The site on ferredoxin poses a mixed chemical problem. It runs from the end of a helix across a loop to a pair of strands, so a nanobody has to cover nonpolar side chains while also satisfying polar groups that give up water when buried. All structures and outcomes described here are inferred by computation, and none has been observed in an experiment.

Target sequence: MVIITLQRDKCIGCNYCAEFAPEFFRMSKKDGKSVLLKSKDKKGFHTFKTPIPDAFEPCEKAAKACPVNIIDVKTT

Starting nanobody: QVQLVESGGGSVQPGGSLRLSCVVSGYTDDNYGMGWFRQVPGKGLEWVSGILIREDLAYYADSVKGRFTISQDNAKNTVYLQMNSLKPEDTAMYYCAARDLRYYRIGSENYWGKGTQVTVSS

The two are predicted to dock like this:
Amino acid sequence: MVIITLQRDKCIGCNYCAEFAPEFFRMSKKDGKSVLLKSKDKKGFHTFKTPIPDAFEPCEKAAKACPVNIIDVKTT
Amino acid sequence: QVQLVESGGGSVQPGGSLRLSCVVSGYTDDNYGMGWFRQVPGKGLEWVSGILIREDLAYYADSVKGRFTISQDNAKNTVYLQMNSLKPEDTAMYYCAARDLRYYRIGSENYWGKGTQVTVSS
């Protein structure tokens, strides 16, 4: 199980999450911030869970590259 | 402890170039990220550029793409920001920042240098 969390309210709009993990992140045209696709929002933390292991590497790269530390990726 | 020392700031005319340096110490491996932020007095911090040291992967804010290049020299523990085609709006205090990727999580803070001033004016 791969679990991805985004705190989008602190996003600065660098676009690299969507470049590294295009199946999981898009940039909103409304506010220019990252959107984690198919996520559930709870108090500003957007979480998506998937059993597909191929989600890990691109999402981890997005998390490592994030200059403001708003993406977390873990496995269970 | 991680320490960062910036240098290379100064004054140039519009269209000029500067190269900033950031010497990093305190890391025992290459699993970290480095970057540059800048701040105009009275404004918030603006992210400029980043590099993943292990991956040698550079990336940039849209406002500086094509004009700035971030690079590294691992033998010297140094990250560079080559700034070309400088504009007056690039005037700011430039800060080097580092991030330990071994212990990454949401809310982790960067390590920061003290900054180096870049001034672009005629």

Residues are numbered sequentially along each chain, without an antibody numbering scheme. At the outset, the binder's framework Trp47 lies against target Ile12, Cys14, Tyr16 and Pro67. CDR2 covers target Tyr16, Phe20, Lys64 and Ala65, while CDR3 reaches from the helix end past target Asn69 to the strands. Every mutation is in the binder, and each mutant is compared with the parent sequence, the best design up to that point.

## Mutant 1: positions 31 and 57

Asn31Gly/Leu57Ile ranks worse than the parent sequence. Binder Asn31 only grazes target Lys64, whereas Leu57 rests on target Phe20. Glycine may loosen CDR1, and isoleucine branches closer to the backbone than leucine, but the mutant's placement is too uncertain to show which matters.

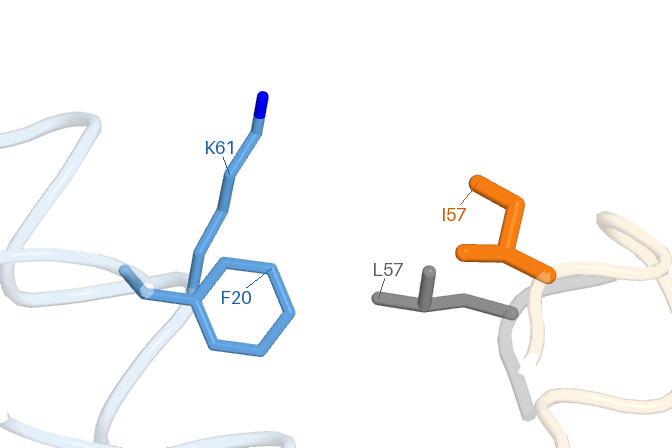
Leu57Ile near target Phe20 and Lys61, with the old side chain in gray, the new one in orange and target residues in blue. Each close-up shows one of several predicted models, with close polar atoms joined by dashes; only those that persist from model to model count as bonds in the text.

## Mutant 2: positions 99 and 107

With Arg99Val/Gly107Thr, computed binding goes down sharply, and no reliable complex emerges. In the parent sequence, Arg99 hydrogen-bonds to target Asn69 and the backbone of target Lys64 and Cys66, which valine's side chain cannot do. Binder Gly107 pairs backbone to backbone with Asn69, an arrangement that threonine might crowd.

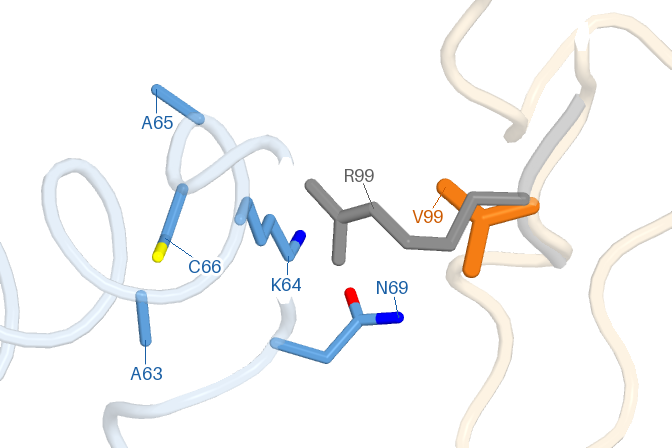
Arg99Val laid onto the parent's pose, near target Lys64, Cys66 and Asn69.

## Mutant 3: positions 99 and 106

Arg99Leu/Ile106Gly ranks far worse. Leucine lacks arginine's hydrogen-bond donors, and glycine removes the side chain that covers target Thr5, Phe45, Ile70, Ile71 and Asp72. The mutant cannot be placed with confidence, plausibly because it gives up polar and nonpolar anchors together.

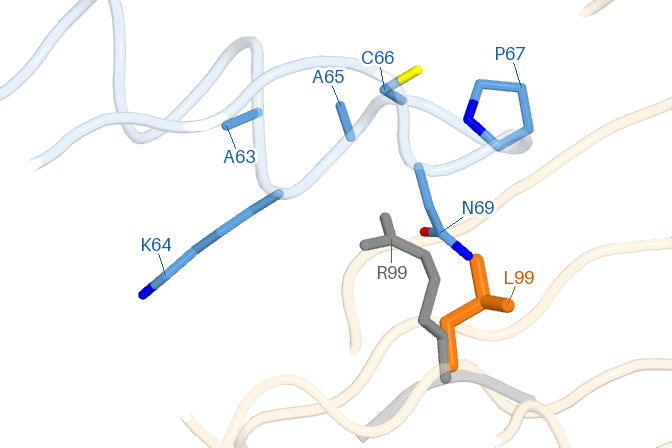
Arg99Leu laid onto the parent's pose, beside target Lys64, Cys66 and Asn69.

## Mutant 4: positions 52 and 99

Leu52Tyr/Arg99Asp makes the modelled interaction much weaker, leaving the binding geometry unresolved. Aspartate would bring a negative charge toward the target backbone oxygens that arginine serves. Tyrosine may also be too bulky where binder Leu52 meets target Lys64.

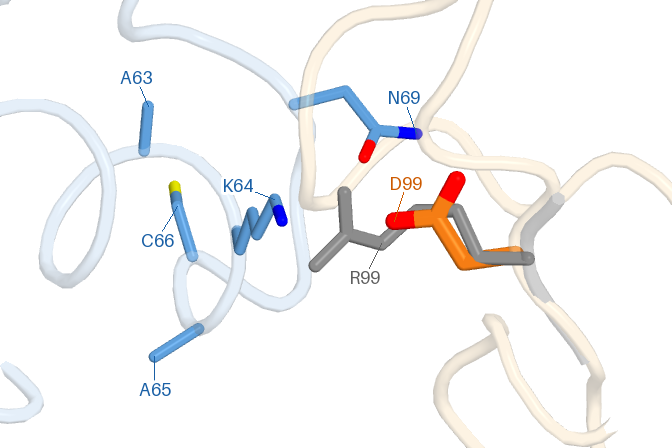
Arg99Asp laid onto the parent's pose, near target Lys64, Cys66 and Asn69.

## Mutant 5: positions 52, 57 and 101

Under Leu52Val/Leu57Asp/Leu101Ile, the modelled interface deteriorates badly. Binder Leu52 and Leu101 normally lie against target Lys64, whose long carbon stem can serve as a nonpolar surface. Both change shape here, while a carboxylate replaces the leucine on target Phe20. Poorer packing is a reasonable guess, though no dependable structure supports it.

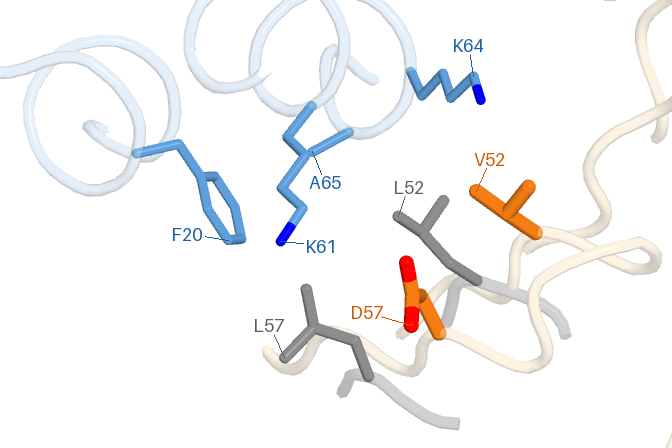
Leu52Val and Leu57Asp with target Phe20, Lys61, Lys64 and Ala65.

## Mutant 6: positions 57 and 99

Leu57Phe/Arg99Asn leaves computed binding about unchanged. Binder Phe57 still covers target Phe20. The shorter Asn99 keeps a hydrogen bond to the target's Lys64 backbone but loses those to Cys66 and Asn69. New contacts may compensate: binder Asn31 bonds to Lys64, Leu52 reaches Phe20, and Glu55 meets target Lys61. Neither mutation is retained.

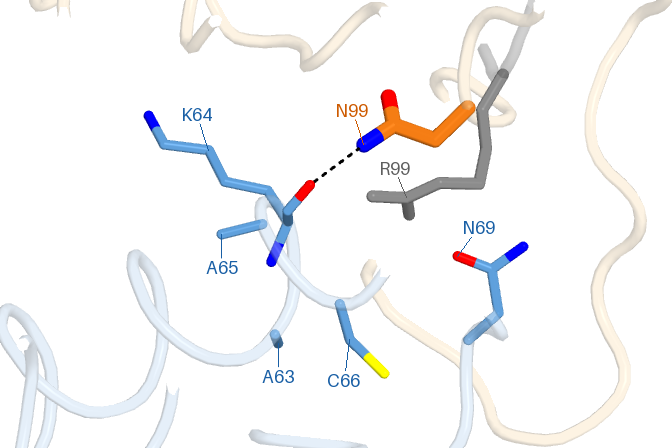
Arg99Asn with target Lys64, Cys66 and Asn69.

## Mutant 7: positions 104 and 110

Tyr104Leu/Asn110Tyr ranks better and becomes the parent sequence. Binder position 104 shifts its contact from target Ala63 to Lys64, adding another leucine around that lysine. Position 110 trades a hydrogen bond with target Asn69 for one with the backbone of target Pro67, presumably through tyrosine's longer reach. Either mutation could account for the gain.

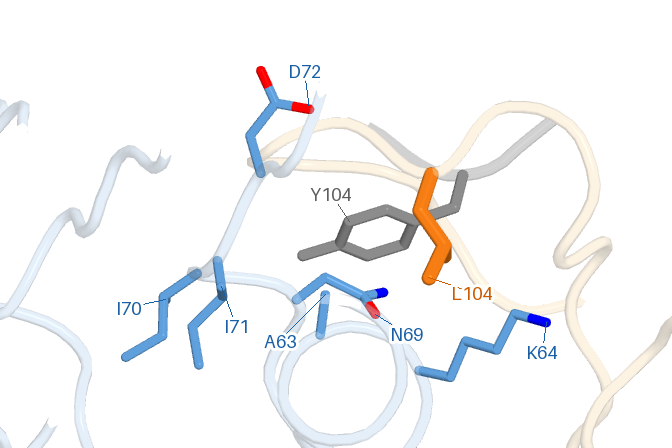
Tyr104Leu with target Ala63, Lys64 and Asn69.

## Mutant 8: positions 99, 104 and 110

Computed binding goes down steeply for Arg99Gln/Leu104Glu/Tyr110Phe, which has no trustworthy pose. Glutamine is shorter than arginine and uncharged, and phenylalanine lacks the hydroxyl suited to the target's Pro67 backbone. Glutamate could in principle pair with target Lys64, but it replaces a leucine that already lies against that residue.

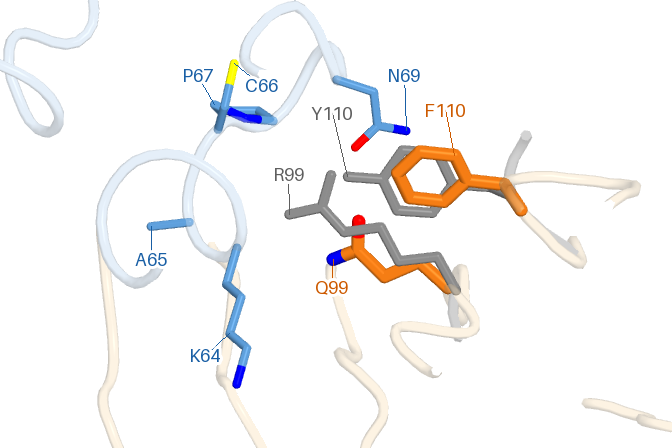
Arg99Gln and Tyr110Phe laid onto the parent's pose, near target Cys66, Pro67 and Asn69.

## Mutant 9: positions 55, 106 and 110

The modelled interaction gets weaker with Glu55Asp/Ile106Phe/Tyr110Asn. In the parent sequence, Glu55 forms a salt bridge with target Lys64, and the shorter aspartate makes no lasting contact. Binder Asn110 returns from the target's Pro67 backbone to Asn69. Binder Phe106 keeps isoleucine's contacts and adds target Leu6, so the polar changes seem the likelier cause.

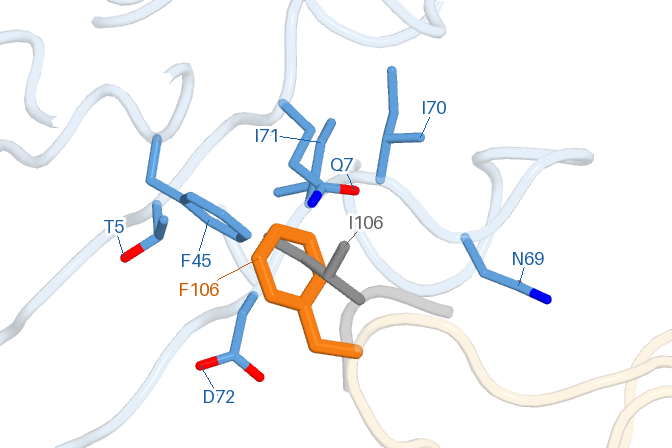
Ile106Phe among target Thr5, Gln7, Phe45, Ile70, Ile71 and Asp72.

## Mutant 10: positions 59, 99 and 109

Tyr59Phe/Arg99Ile/Glu109His ranks much worse and yields no convincing complex. Binder Tyr59 lies on target Tyr16 and Ala65 and hydrogen-bonds to the Ala65 backbone. Phenylalanine drops its hydroxyl just as isoleucine removes the donors at position 99. These losses probably matter more than replacing binder Glu109, which only skims target Asn69.

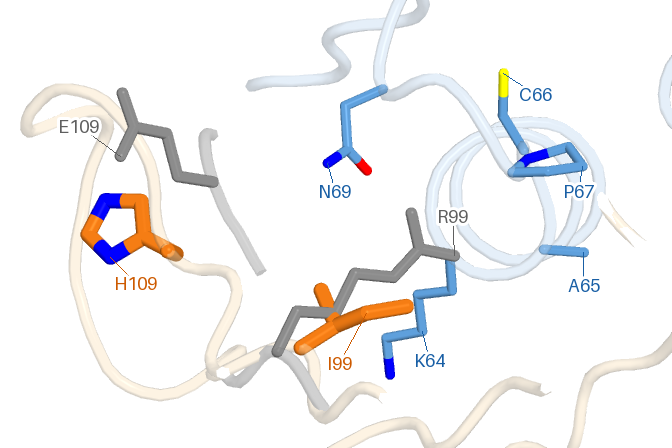
Arg99Ile and Glu109His laid onto the parent's pose, near target Lys64, Cys66 and Asn69.

## Mutant 11: positions 59, 101 and 106

With Tyr59Gln/Leu101Asn/Ile106Val, the modelled interface deteriorates severely. Each mutation trims nonpolar surface: the ring on target Tyr16, the leucine on target Lys64, and part of the side chain on the strands. The losses may add up, but the pose is too doubtful to separate them.

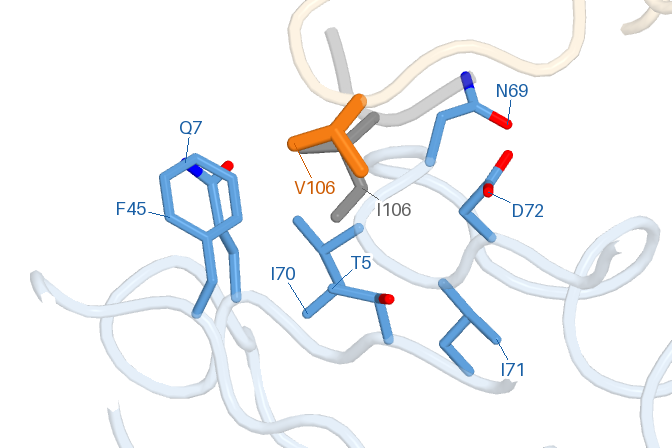
Ile106Val with target Thr5, Phe45, Ile70 and Ile71.

## Mutant 12: positions 99, 106 and 109

Arg99Asn/Ile106His/Glu109Asn gives a far weaker modelled interaction, with no settled placement. Binder Asn99 is tolerated in mutant 6, albeit in a different background, and Glu109 is peripheral. Suspicion therefore falls on the polar histidine facing target Phe45, Ile70 and Ile71, though nothing isolates it.

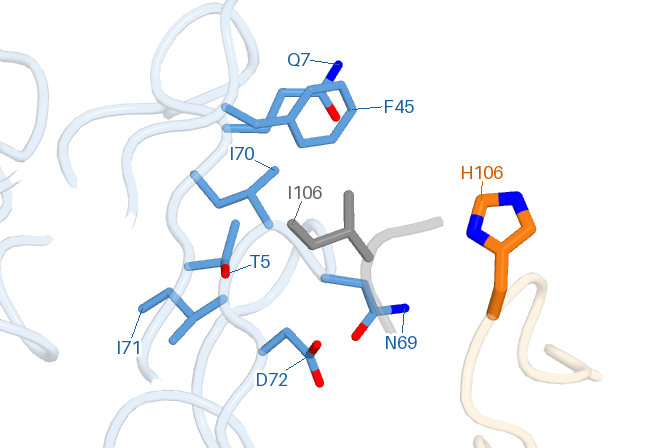
Ile106His laid onto the parent's pose, among target Thr5, Phe45, Ile70 and Ile71.

## Mutant 13: positions 52, 59 and 105

For Leu52Glu/Tyr59Trp/Arg105Gln, computed binding goes down. Binder Glu52 hardly reaches target Lys64 despite their opposite charges. Binder Trp59 extends to target Phe20 but loses the Ala65 backbone bond, and position 105 stays marginal. The binder's Glu55 salt bridge and Leu57 contact with Phe20 also vanish, suggesting that CDR2 is disturbed as a whole.

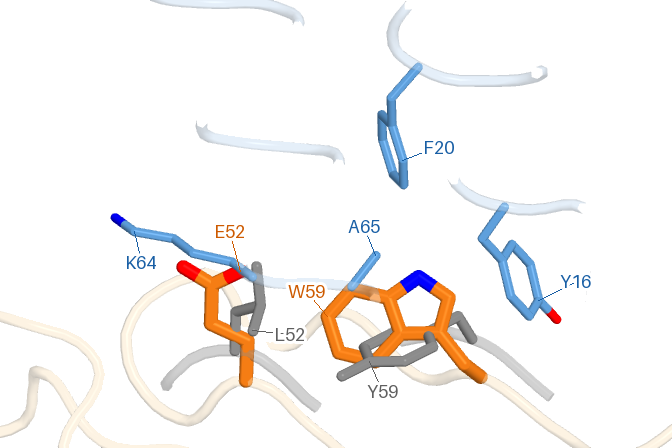
Tyr59Trp and Leu52Glu with target Tyr16, Phe20, Lys64 and Ala65.

## Mutant 14: positions 33, 105 and 106

The modelled interface improves with Gly33Lys/Arg105His/Ile106Phe, and these mutations enter the parent sequence. Where glycine has no steady contact, binder Lys33 hydrogen-bonds to target Asn69 and the backbone of target Lys64 and Cys66, taking over those backbone bonds from Arg99. Binder Tyr110 gains contact with Asn69, while Gly107 loses its bond there. Binder Phe106 covers the same residues as isoleucine and His105 only brushes target Asp72, making Lys33 the likeliest, though unproven, contributor.

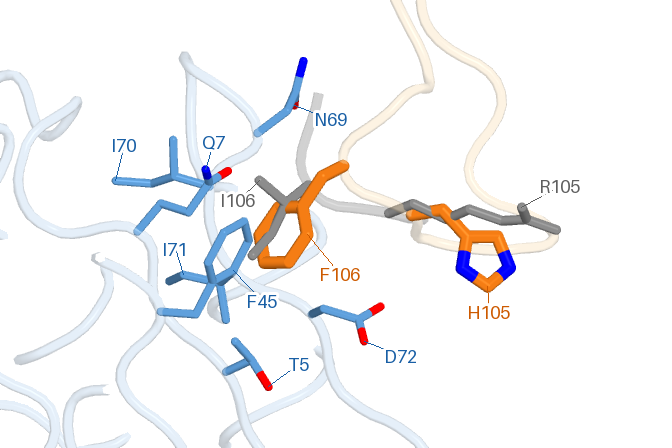
Ile106Phe and Arg105His with target Thr5, Phe45, Ile70 and Asp72.

## Mutant 15: positions 52, 108 and 110

Leu52Asp/Ser108Asp/Tyr110Phe ranks far worse. Binder Asp52 scarcely touches target Lys64, Asp108 remains marginal at target Asn69, and Phe110 loses both the bond and the packing to target Pro67. As with glutamate at position 52, the binder's Glu55 salt bridge, Leu57 packing and position 59 backbone bond disappear, although Tyr59 now reaches target Phe20. An acid here may unsettle CDR2.

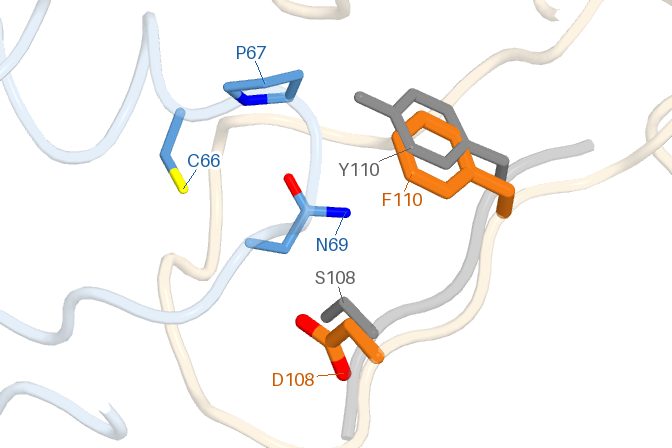
Tyr110Phe and Ser108Asp with target Cys66, Pro67 and Asn69.

## Mutant 16: positions 59, 104 and 106

Tyr59Pro/Leu104Ser/Phe106Tyr weakens the modelled interaction. Binder Pro59 keeps target Tyr16 but loses Ala65, and Ser104 leaves target Lys64. Binder Tyr106 no longer covers target Ile70 or Ile71, perhaps because its hydroxyl suits that nonpolar patch poorly. Binder Arg99 also loses its hydrogen bond to target Asn69, and Tyr110 its packing there.

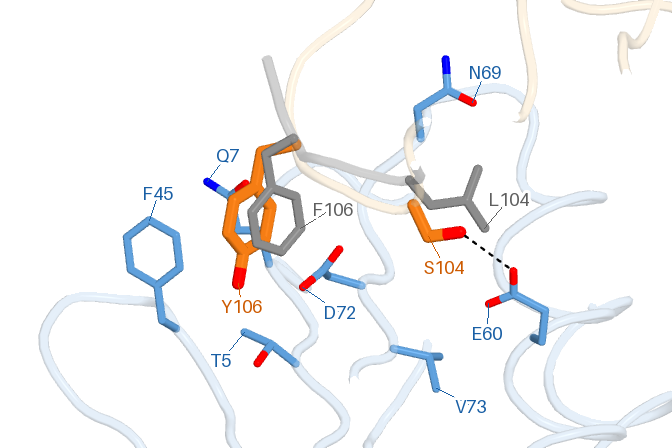
Phe106Tyr and Leu104Ser with target Thr5, Phe45, Asp72 and Val73.

## Mutant 17: positions 52, 59 and 108

With Leu52Thr/Tyr59His/Ser108Thr, computed binding goes down a long way. Binder Thr52 still meets target Lys64, and Thr108 remains marginal at target Asn69. Binder His59 keeps its packing and adds target Phe20, but loses the Ala65 backbone bond. That loss may contribute, yet the contacts do not explain so large a fall.

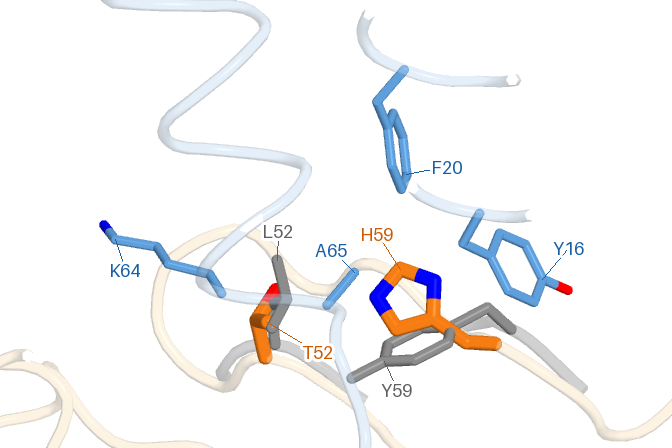
Tyr59His and Leu52Thr with target Tyr16, Phe20, Lys64 and Ala65.

## Mutant 18: positions 33, 99 and 106

Lys33Arg/Arg99Thr/Phe106Ile strengthens the modelled interaction and becomes the parent sequence. Binder Arg33 keeps lysine's bonds and adds the backbone of target Ala63, consistent with its broader spread of donors. Binder Thr99 hardly touches target Asn69, but Gly107 and Ser108 regain backbone bonds to it as Tyr110 loses contact there. Binder Ile106 covers the same patch as phenylalanine. Arginine at position 99 appears dispensable once position 33 serves the helix end.

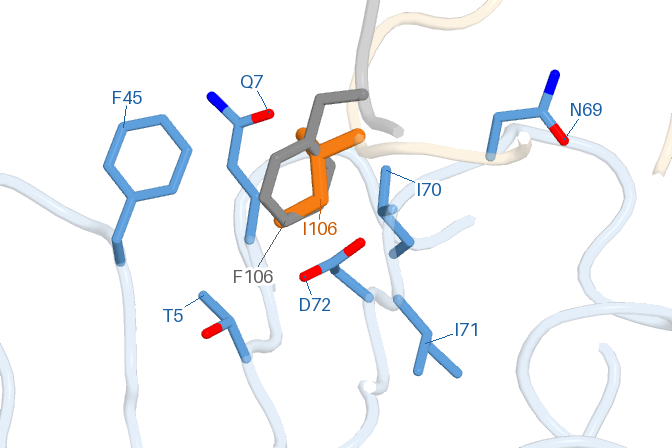
Phe106Ile among target Thr5, Gln7, Phe45, Ile70, Ile71 and Asp72.

## Mutant 19: positions 33, 52 and 109

Arg33Phe/Leu52Ile/Glu109Ile ranks much worse, and its pose is indeterminate. Phenylalanine cannot donate hydrogen bonds to the target's helix end, and binder Thr99 is probably too short to substitute. Reshaping Leu52 against target Lys64 may add to the loss, whereas Glu109 has little contact to lose.

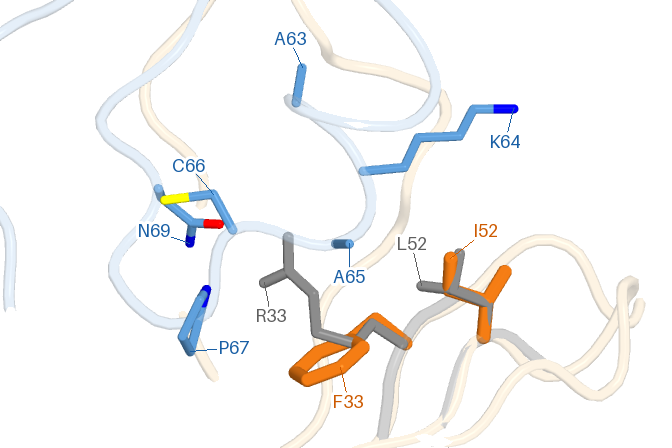
Arg33Phe and Leu52Ile laid onto the parent's pose, near target Ala63, Lys64, Cys66 and Asn69.

## The resulting design

Mutant 18 is the best overall, ranking far better than the starting nanobody with a confidently predicted interface. It carries Gly33Arg/Arg99Thr/Tyr104Leu/Arg105His/Asn110Tyr, with position 106 back at isoleucine.

Final sequence: QVQLVESGGGSVQPGGSLRLSCVVSGYTDDNYRMGWFRQVPGKGLEWVSGILIREDLAYYADSVKGRFTISQDNAKNTVYLQMNSLKPEDTAMYYCAATDLRYLHIGSEYYWGKGTQVTVSS

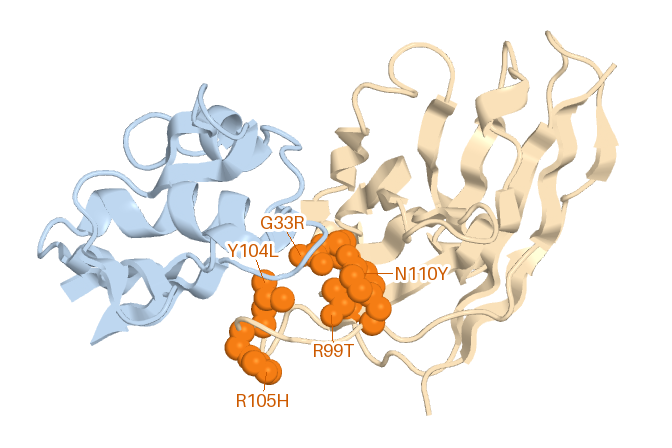
The whole final complex, with the target in pale blue, the binder in pale orange and side chains that differ from the start as orange spheres.

## What this target wants

The predictions favor a long, positively charged donor aimed at the target backbone around Ala63, Lys64 and Cys66 and at Asn69. Arginine at binder position 33 fills this role in the best design. Target Lys64 is best served by leucines at binder positions 52, 101 and 104, with Glu55 supplying the countercharge.

They also favor tyrosines at binder positions 59 and 110, which combine packing with hydrogen bonds to the target's Ala65 and Pro67 backbone. Position 106 suits isoleucine or phenylalanine against the patch around target Phe45, Ile70 and Ile71, with the backbone of binder Gly107 and Ser108 free to engage Asn69. Binder Leu57 covers target Phe20, and framework Trp47 and Tyr60 contact target Tyr16, though these framework positions are never varied.

The changes to avoid are leaving the helix end without a donor, placing an acid at position 52, replacing either hydrogen-bonding tyrosine, and making position 106 small or polar. Because every mutant combines mutations, these predicted preferences rest on recurring patterns rather than isolated effects.